Researcher: A glutamate on a target helix meets both an arginine and a histidine from this antibody Fv. The target is UPF0235 protein GYA66_12135 from Hyphomicrobiales, possibly just one domain of it.

Target: MAPLRTTPKGLFLDVKATPKAARAEVAGIRNGALLVKVTAAPEKGKANAAVAALLAKEMGIPKSAFELVTGDTDRNKSFRLVSHAEAVQSWLEGLRGRLHQE

Starting design: VH: QVQLVQSGAEVKKPGSSVKVSCKASGGTFSRGTYSWVRQAPGQGLEWMGWISPALEMINYAQKFQGRVIITADESSNTAYMELNSLKSEDTAVYYCAKSEFIHDSSSRYHITTTIEIWGQGTMVTVSS VL: DIVLTQTPLSLPVSLGDQASISCRSSQSLLQSNVNLLLHWYLQKPGQSPKLLIYKISNRYSGVPDRFSGSGSGTDFTLKISRVEAEDLGVYFCSQGRVLGTITFGAGTKLELK

Modelled complex:
């Protein structure tokens, strides 16, 4: 199941973050969430900023494309895509074969 | 160089179903979206839904929700549209169409809301 | 639901004329990249539609430079600087959100006087 949800309020990317990892990386897709490891501490906003920064770098788009909507203090986070949604879709399509393992 | 070839014309009775196939060649079958668009005689274009095989996502127009089933078979590079409970108002040409182009050299992505590659259309006639 | 209203529905021209076709959306297309994508198609008689202009103003491959698209917000325009016989047919605008629904305008028939 892709980590994208189309809703009346927009297009959402669902992420499960792992803070304090050894390295920052996209680690796969599991249960409809994009698994993202970051080196940042779990405290207040640091992990959130690191997740957005990593995804922006991976996709080649500005960090401002991602607006955190839920999960400010939870590992399960949802970002609304406020711009560059085509790039996010294309990136996820390219990821499919490499990241279809659970 | 993507091409879409659809199944042949069909004549159906009211209350029956039709399943139109759309075989893709060239490109990467699973990337992008396959839309189904119909056009009643002398009328405009009406989008019915799309499928993204790579993302395993489907979206239907509200008007057709519950009557249309869009599927894709990666083993045969074929998309399908099935329309159930046919009425005479469903008489139309049914097009499959694909979004699949990369339009700049610094990024390579599909524009999923453009429909650049169209099949030849399949005439479905619903009459008693 | 976003409605696209095209005007005029019929546009009689002589060859060599300048032509202008309007598409107005019921909601702004500028505020979210998930919904900013407006496109133009030409359908000649007996043929499948063909993409002309994508993302408001970009000509698709092989489309002559006499075609131009412009607009923002709710108002969009397709212009043909000098109409040729091969340009006759029905023009449709469309819009869609990324991974959302797609809608078409009702069409504008470009035809000879």
């Amino acid at each position: 199941m892709a980590p994208l949800r189309t809703t009346p309020k927009g297009l959402f990317l669902d992420v499960k973050a792992t803070p304090k990892a050894a390295r920052a990386e996209v680690a796969g897709i599991r249960n409809g969430a994009l698994l993202v490891k970051v080196t940042a501490a779990p405290e207040k906003g640091k992990a959130n900023a690191a997740v957005a920064a990593l995804l922006a770098k991976e996709m080649g788009i500005p960090k401002s494309a991602f607006e955190l909507v839920t999960g400010d203090t939870d590992r399960n986070k949802s970002f609304r895509l406020v711009s560059h949604a085509e790039a996010v879709q294309s990136w996820l399509e390219g990821l499919r074969g490499r990241l279809h393992q659970e | 160089q993507v091409q879409l070839v659809q199944s042949g014309a069909e004549v159906k009775k009211p209350g029956s179903s039709v399943k139109v196939s759309c075989k893709a060649s060239g490109g990467t079958f699973s990337r992008g979206t396959y839309s189904w668009v119909r056009q009643a005689p002398g009328q405009g274009l009406e989008w019915m839904g799309w499928i993204s095989p790579a993302l395993e996502m489907i979206n239907y127009a509200q008007k057709f929700q519950g009557r249309v089933i869009i599927t894709a078979d990666e083993s045969s590079n074929t998309a399908y549209m099935e329309l159930n409970s046919l009425k005479s108002e469903d008489t139309a040409v049914y097009y499959c169409a694909k979004s699949e182009f990369i339009h700049d050299s610094s990024s390579r992505y599909h524009i999923t809301t453009t429909i650049e590659i169209w099949g030849q259309g399949t005439m479905v006639t619903v009459s008693s | 639901d976003i409605v696209l209203t095209q005007t005029p529905l019929s546009l009689p021209v002589s060859l060599g004329d300048q032509a202008s076709i309007s598409c107005r959306s019921s909601q702004s297309l500028l505020q979210s990249n998930v919904n900013l994508l407006l496109h133009w198609y030409l359908q000649k008689p007996g043929q499948s539609p063909k993409l002309l202009i994508y993302k408001i103003s970009n000509r698709y491959s092989g489309v002559p430079d006499r075609f131009s698209g412009s607009g923002s917000g709710t108002d969009f325009t397709l212009k043909i600087s000098r109409v040729e016989a091969e340009d006759l047919g029905v023009y449709f605008c469309s819009q869609g959100r990324v991974l959302g629904t797609i809608t078409f305008g009702a069409g504008t028939k470009l035809e000879l006087k």

What holds them together?

Modeller: Every structure and outcome here is computed, so however plausible, none is a measurement. Numbering each chain sequentially, that glutamate is E93, which forms a salt bridge with heavy-chain R31 and a hydrogen bond with heavy-chain H110. The heavy chain covers its helix, while the light chain pairs with target E86 and reaches the strand carrying L4 and T6.

Researcher: What happens in the trial of heavy-chain T33S+T113E?

Modeller: Predicted affinity increases, making this the current lead. In CDR-H1, T33 grazes target Q89, whereas S33 has no steady contact, nor does either residue at CDR-H3 position 113. Heavy-chain F101 gains packing on target E86 and Q89, while heavy-chain H110 loses its bond to E93. The benefit seems indirect and cannot be assigned to either mutation.

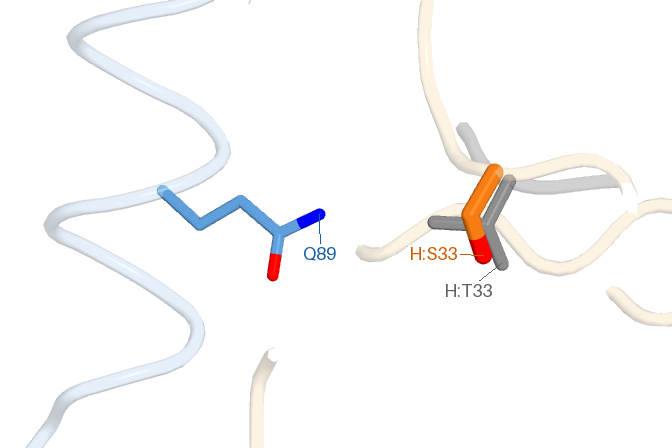
Heavy-chain T33S near target Q89, with the old side chain gray, the new one orange and target residues blue. The close-ups each come from a single predicted structure, whose polar contacts are dashed; some don't hold up in repeat predictions, and the text doesn't count them.

Researcher: And heavy-chain L55I+F101Y?

Modeller: It ranks far lower than the current lead, with no reliable pose. L55 in CDR-H2 nestles among target A2, Q89, L92 and E93, and F101 in CDR-H3 lies against the helix. Isoleucine branches nearer the backbone and tyrosine adds a hydroxyl, so either might spoil a close fit.

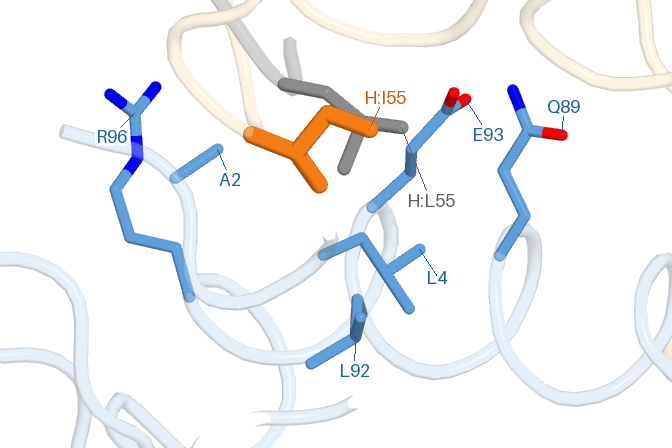
Heavy-chain L55I with target A2, Q89, L92 and E93.

Researcher: What about heavy-chain L55H plus light-chain K55H?

Modeller: The model finds it much less likely to bind and cannot place it confidently. A polar ring replaces the nestled leucine. In CDR-L2, K55 forms a salt bridge with target E86, which a shorter, mostly neutral histidine is unlikely to preserve.

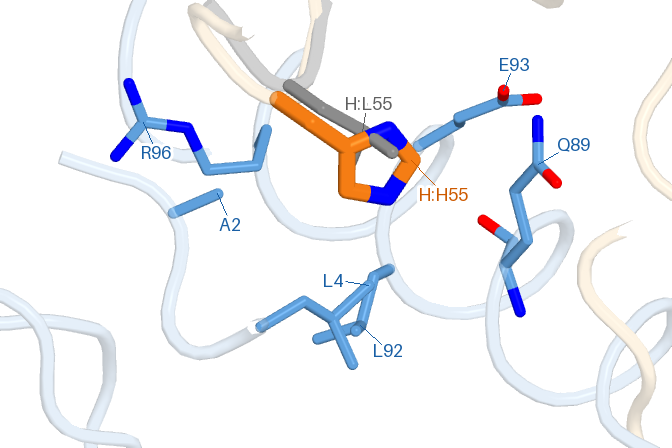
Heavy-chain L55H, laid onto the earlier pose, with target A2, Q89, L92 and E93.

Researcher: How does heavy-chain R31K+G32Y fare?

Modeller: It scores far below the current lead, and its pose is uncertain. In CDR-H1, R31 hydrogen-bonds to target S90 and rests on E93, while the G32 backbone bonds to E93. Lysine keeps the charge but offers fewer hydrogen-bond donors, and tyrosine may crowd the loop.

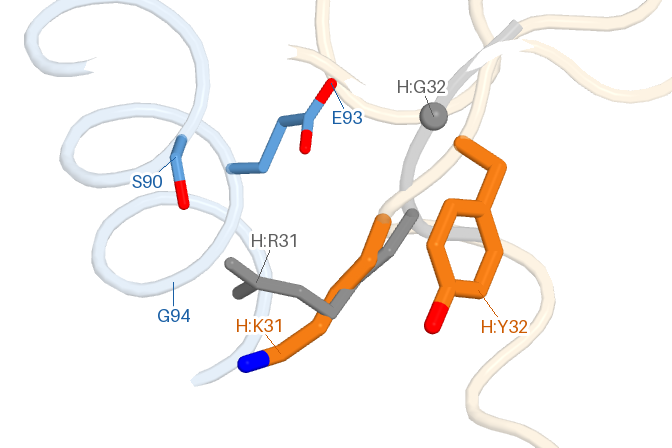
Heavy-chain R31K+G32Y, laid onto the earlier pose, with target S90, E93 and G94.

Researcher: What does light-chain N33I+V98I do?

Modeller: The modelled interface improves, and this becomes the current lead. In CDR-L3, I98 keeps valine's packing on target A85 and E86, adds L11, and makes a backbone hydrogen bond to T6 as light-chain L99 loses one. In CDR-L1, N33 brushes target K9, G10, L81 and V82; I33 has no steady contact, but neighbouring V34 gains target V82. Isoleucine's extra carbon at 98 plausibly fills hydrophobic space, though neither mutation is tested alone.

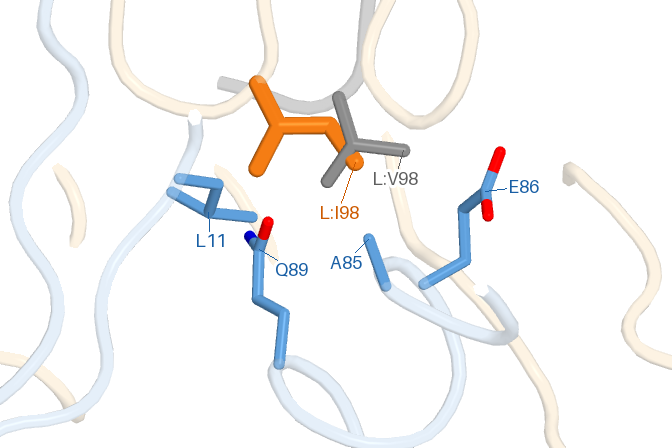
Light-chain V98I with target L11, A85, E86 and Q89.

Researcher: And heavy-chain M57W plus light-chain L99S?

Modeller: Predicted affinity decreases sharply, and no dependable pose emerges. M57 in CDR-H2 covers target A2, and L99 in CDR-L3 touches target L4. Tryptophan may be too bulky for the former spot, serine too small and polar for the latter.

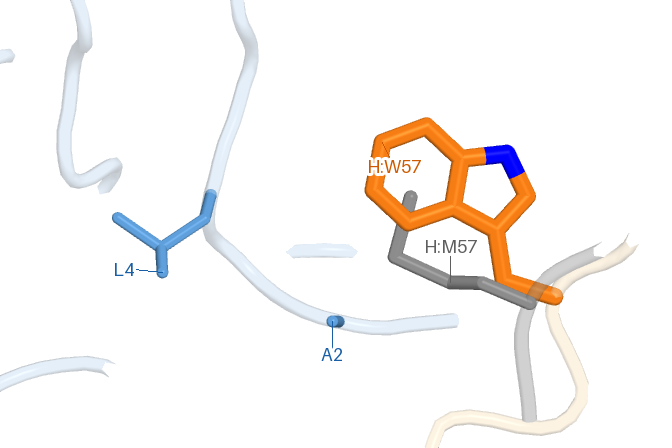
Heavy-chain M57W, laid onto the earlier pose, with target A2 and L4.

Researcher: How about heavy-chain G32N plus light-chain R97N?

Modeller: That ranks far lower, without a trustworthy pose. R97 in CDR-L3 hydrogen-bonds to the backbone of target T7, perhaps beyond asparagine's reach. The other asparagine could disturb the glycine backbone's approach to target E93.

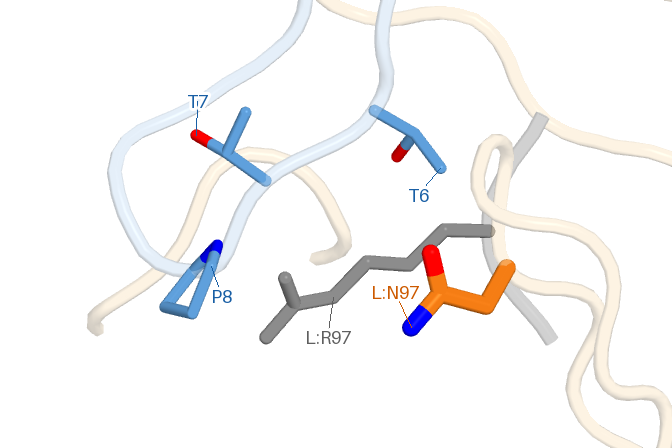
Light-chain R97N, laid onto the earlier pose, with target T6, T7 and P8.

Researcher: What comes of heavy-chain F101Q+H110L?

Modeller: The modelled interface deteriorates badly, leaving the placement unclear. F101 packs on target E86 and Q89, its backbone bonding to S90, while H110, also in CDR-H3, now leans on target G60. Both mutations remove flat rings, which may suit these surfaces better than flexible or branched side chains.

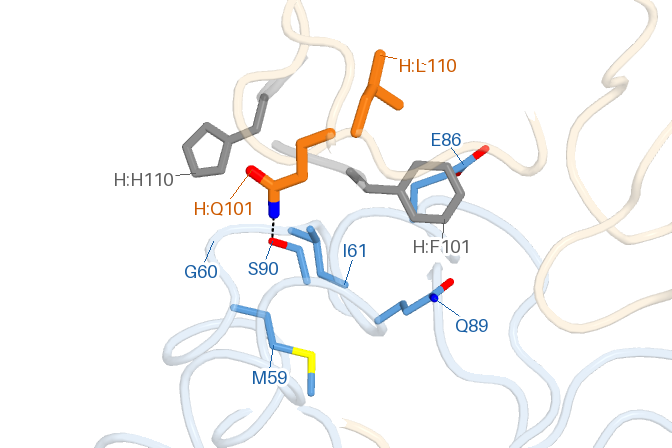
Heavy-chain F101Q+H110L with target G60, E86, Q89 and S90.

Researcher: And heavy-chain R31Y+E56I?

Modeller: By the model it is far less likely to bind, with no settled pose. Tyrosine probably cannot reproduce arginine's bonds to target S90. E56 in CDR-H2 only skims target M1, so its contacts explain little, though isoleucine could be unfavorable if exposed to water.

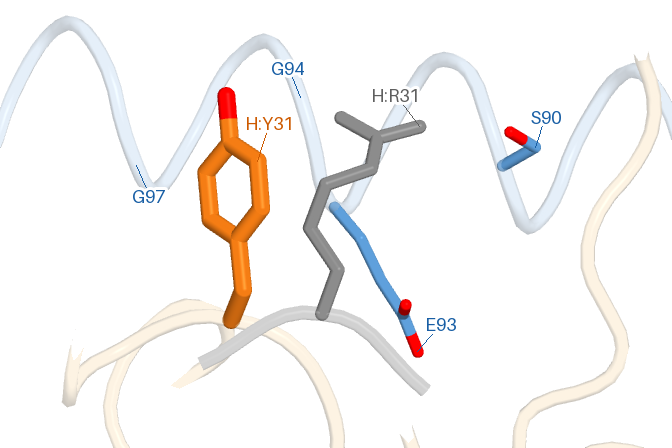
Heavy-chain R31Y with target S90, E93, G94 and G97.

Researcher: What about heavy-chain M57S plus light-chain L37F?

Modeller: It scores far below the current lead. S57 scarcely reaches target A2, which methionine covers, while F37 in CDR-L1 packs on target E86, which leucine only grazes. The pose shifts: heavy-chain E74 gains a salt bridge with target R96, but heavy-chain R31 and F101 each lose a hydrogen bond to S90. The new contacts apparently fail to compensate.

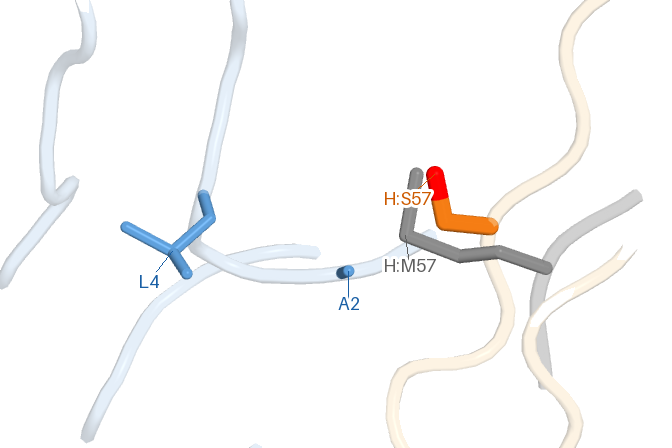
Heavy-chain M57S with target A2 and L4.

Researcher: How does heavy-chain R31E plus light-chain Q31V compare?

Modeller: Predicted affinity decreases steeply, and the pose is unresolved. Glutamate would put a negative charge beside target E93 and could not donate arginine's hydrogen bonds. Q31 in CDR-L1 has only slight contact with target P8, so the heavy-chain mutation is the likelier cause.

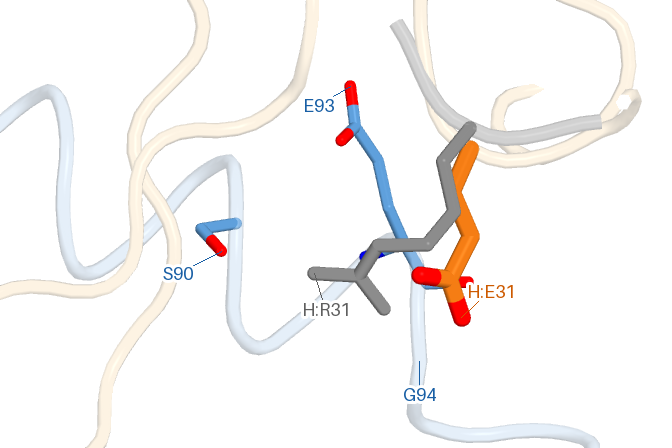
Heavy-chain R31E, laid onto the earlier pose, with target S90, E93 and G94.

Researcher: And light-chain V34G+R97P?

Modeller: This pair ranks much lower. V34 sits against target V82 and S83, whereas glycine hardly meets V82. Proline, lacking a hydrogen-bond donor, loses the link to target T7. The pose moves, with heavy-chain F101 sliding from target E86 toward E93, which suggests these light-chain contacts help position the heavy chain.

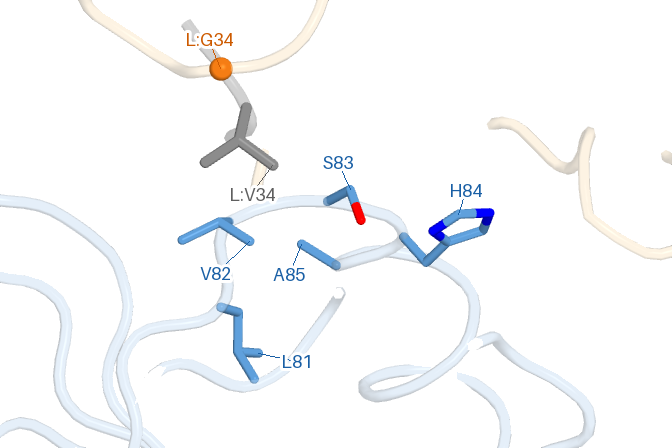
Light-chain V34G with target V82, S83 and A85.

Researcher: What happens with heavy-chain F101Y plus light-chain N35G?

Modeller: The modelled interface deteriorates markedly as the pose shifts. Y101 only brushes target E86 and Q89, where phenylalanine packs. In CDR-L1, N35 hydrogen-bonds to target T6 and touches L11; glycine does neither. Both variants containing F101Y fare poorly, hinting that the hydroxyl is unwelcome, but each carries another mutation.

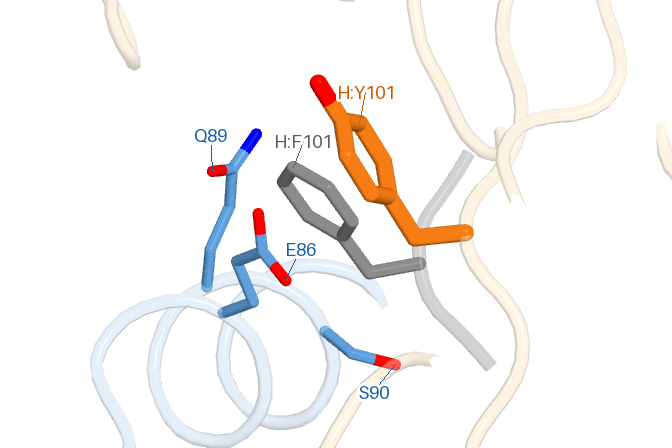
Heavy-chain F101Y with target E86, Q89 and S90.

Researcher: How about heavy-chain G32S plus light-chain R97M?

Modeller: Binding is much less likely by the model, which finds no convincing pose. Methionine is long but cannot donate arginine's bond to target T7. Even serine may crowd the approach to target E93, although G32 is never changed alone.

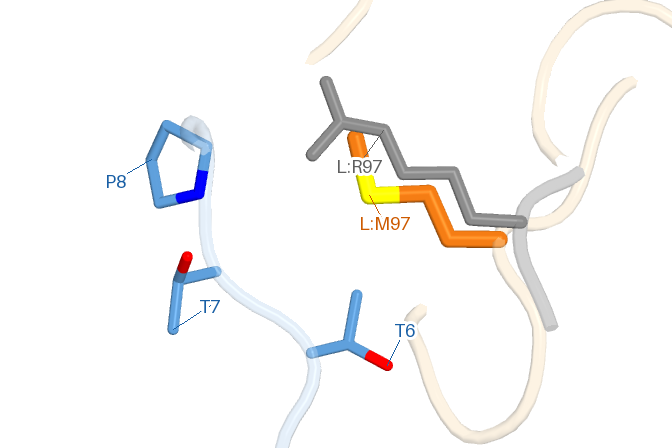
Light-chain R97M with target T6, T7 and P8.

Researcher: And heavy-chain E100D+I102L?

Modeller: It scores far below the current lead, with no credible placement. E100 has no steady target contact and I102 just grazes target S90, so contacts do not explain this. Both flank F101 and might shape CDR-H3.

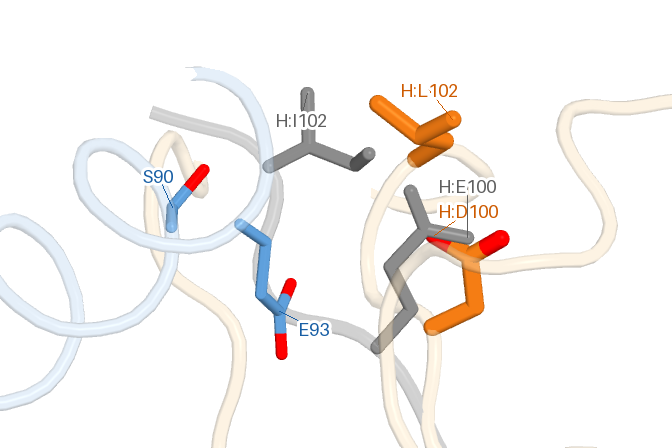
Heavy-chain E100D+I102L, laid onto the earlier pose, with target S90 and E93.

Researcher: Which design is best overall?

Modeller: The one combining heavy-chain T33S+T113E with light-chain N33I+V98I. It ranks far higher than the start, with a confidently predicted interface.

Final design: VH: QVQLVQSGAEVKKPGSSVKVSCKASGGTFSRGSYSWVRQAPGQGLEWMGWISPALEMINYAQKFQGRVIITADESSNTAYMELNSLKSEDTAVYYCAKSEFIHDSSSRYHITETIEIWGQGTMVTVSS VL: DIVLTQTPLSLPVSLGDQASISCRSSQSLLQSIVNLLLHWYLQKPGQSPKLLIYKISNRYSGVPDRFSGSGSGTDFTLKISRVEAEDLGVYFCSQGRILGTITFGAGTKLELK

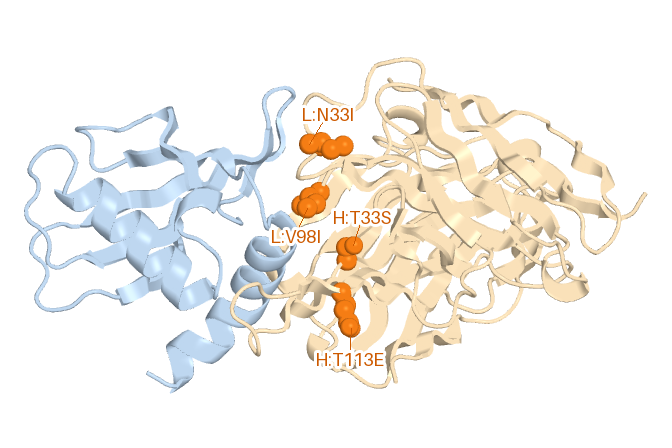
The whole final complex, with the target pale blue, the binder pale orange and side chains differing from the start as orange spheres.

Researcher: So what does this target want from a binder?

Modeller: The predictions favor gripping both its helix and the neighbouring strands. In the heavy chain, that means arginine at 31 for hydrogen bonds to target S90, glycine at 32 beside E93, leucine at 55 against A2 and L92, methionine at 57 over A2, and phenylalanine at 101 on E86 and Q89.

In the light chain, they favor a positive K55 for target E86, hydrogen-bonding N35 and R97 for T6 and T7, and aliphatic V34, I98 and L99 for V82, L11 and L4.

They disfavor negative charge beside target E93, shrinking the hydrophobic contacts, removing hydrogen-bond donors, and even conservative swaps around heavy-chain F101. Since the mutations all come in pairs, each single-position preference remains an inference.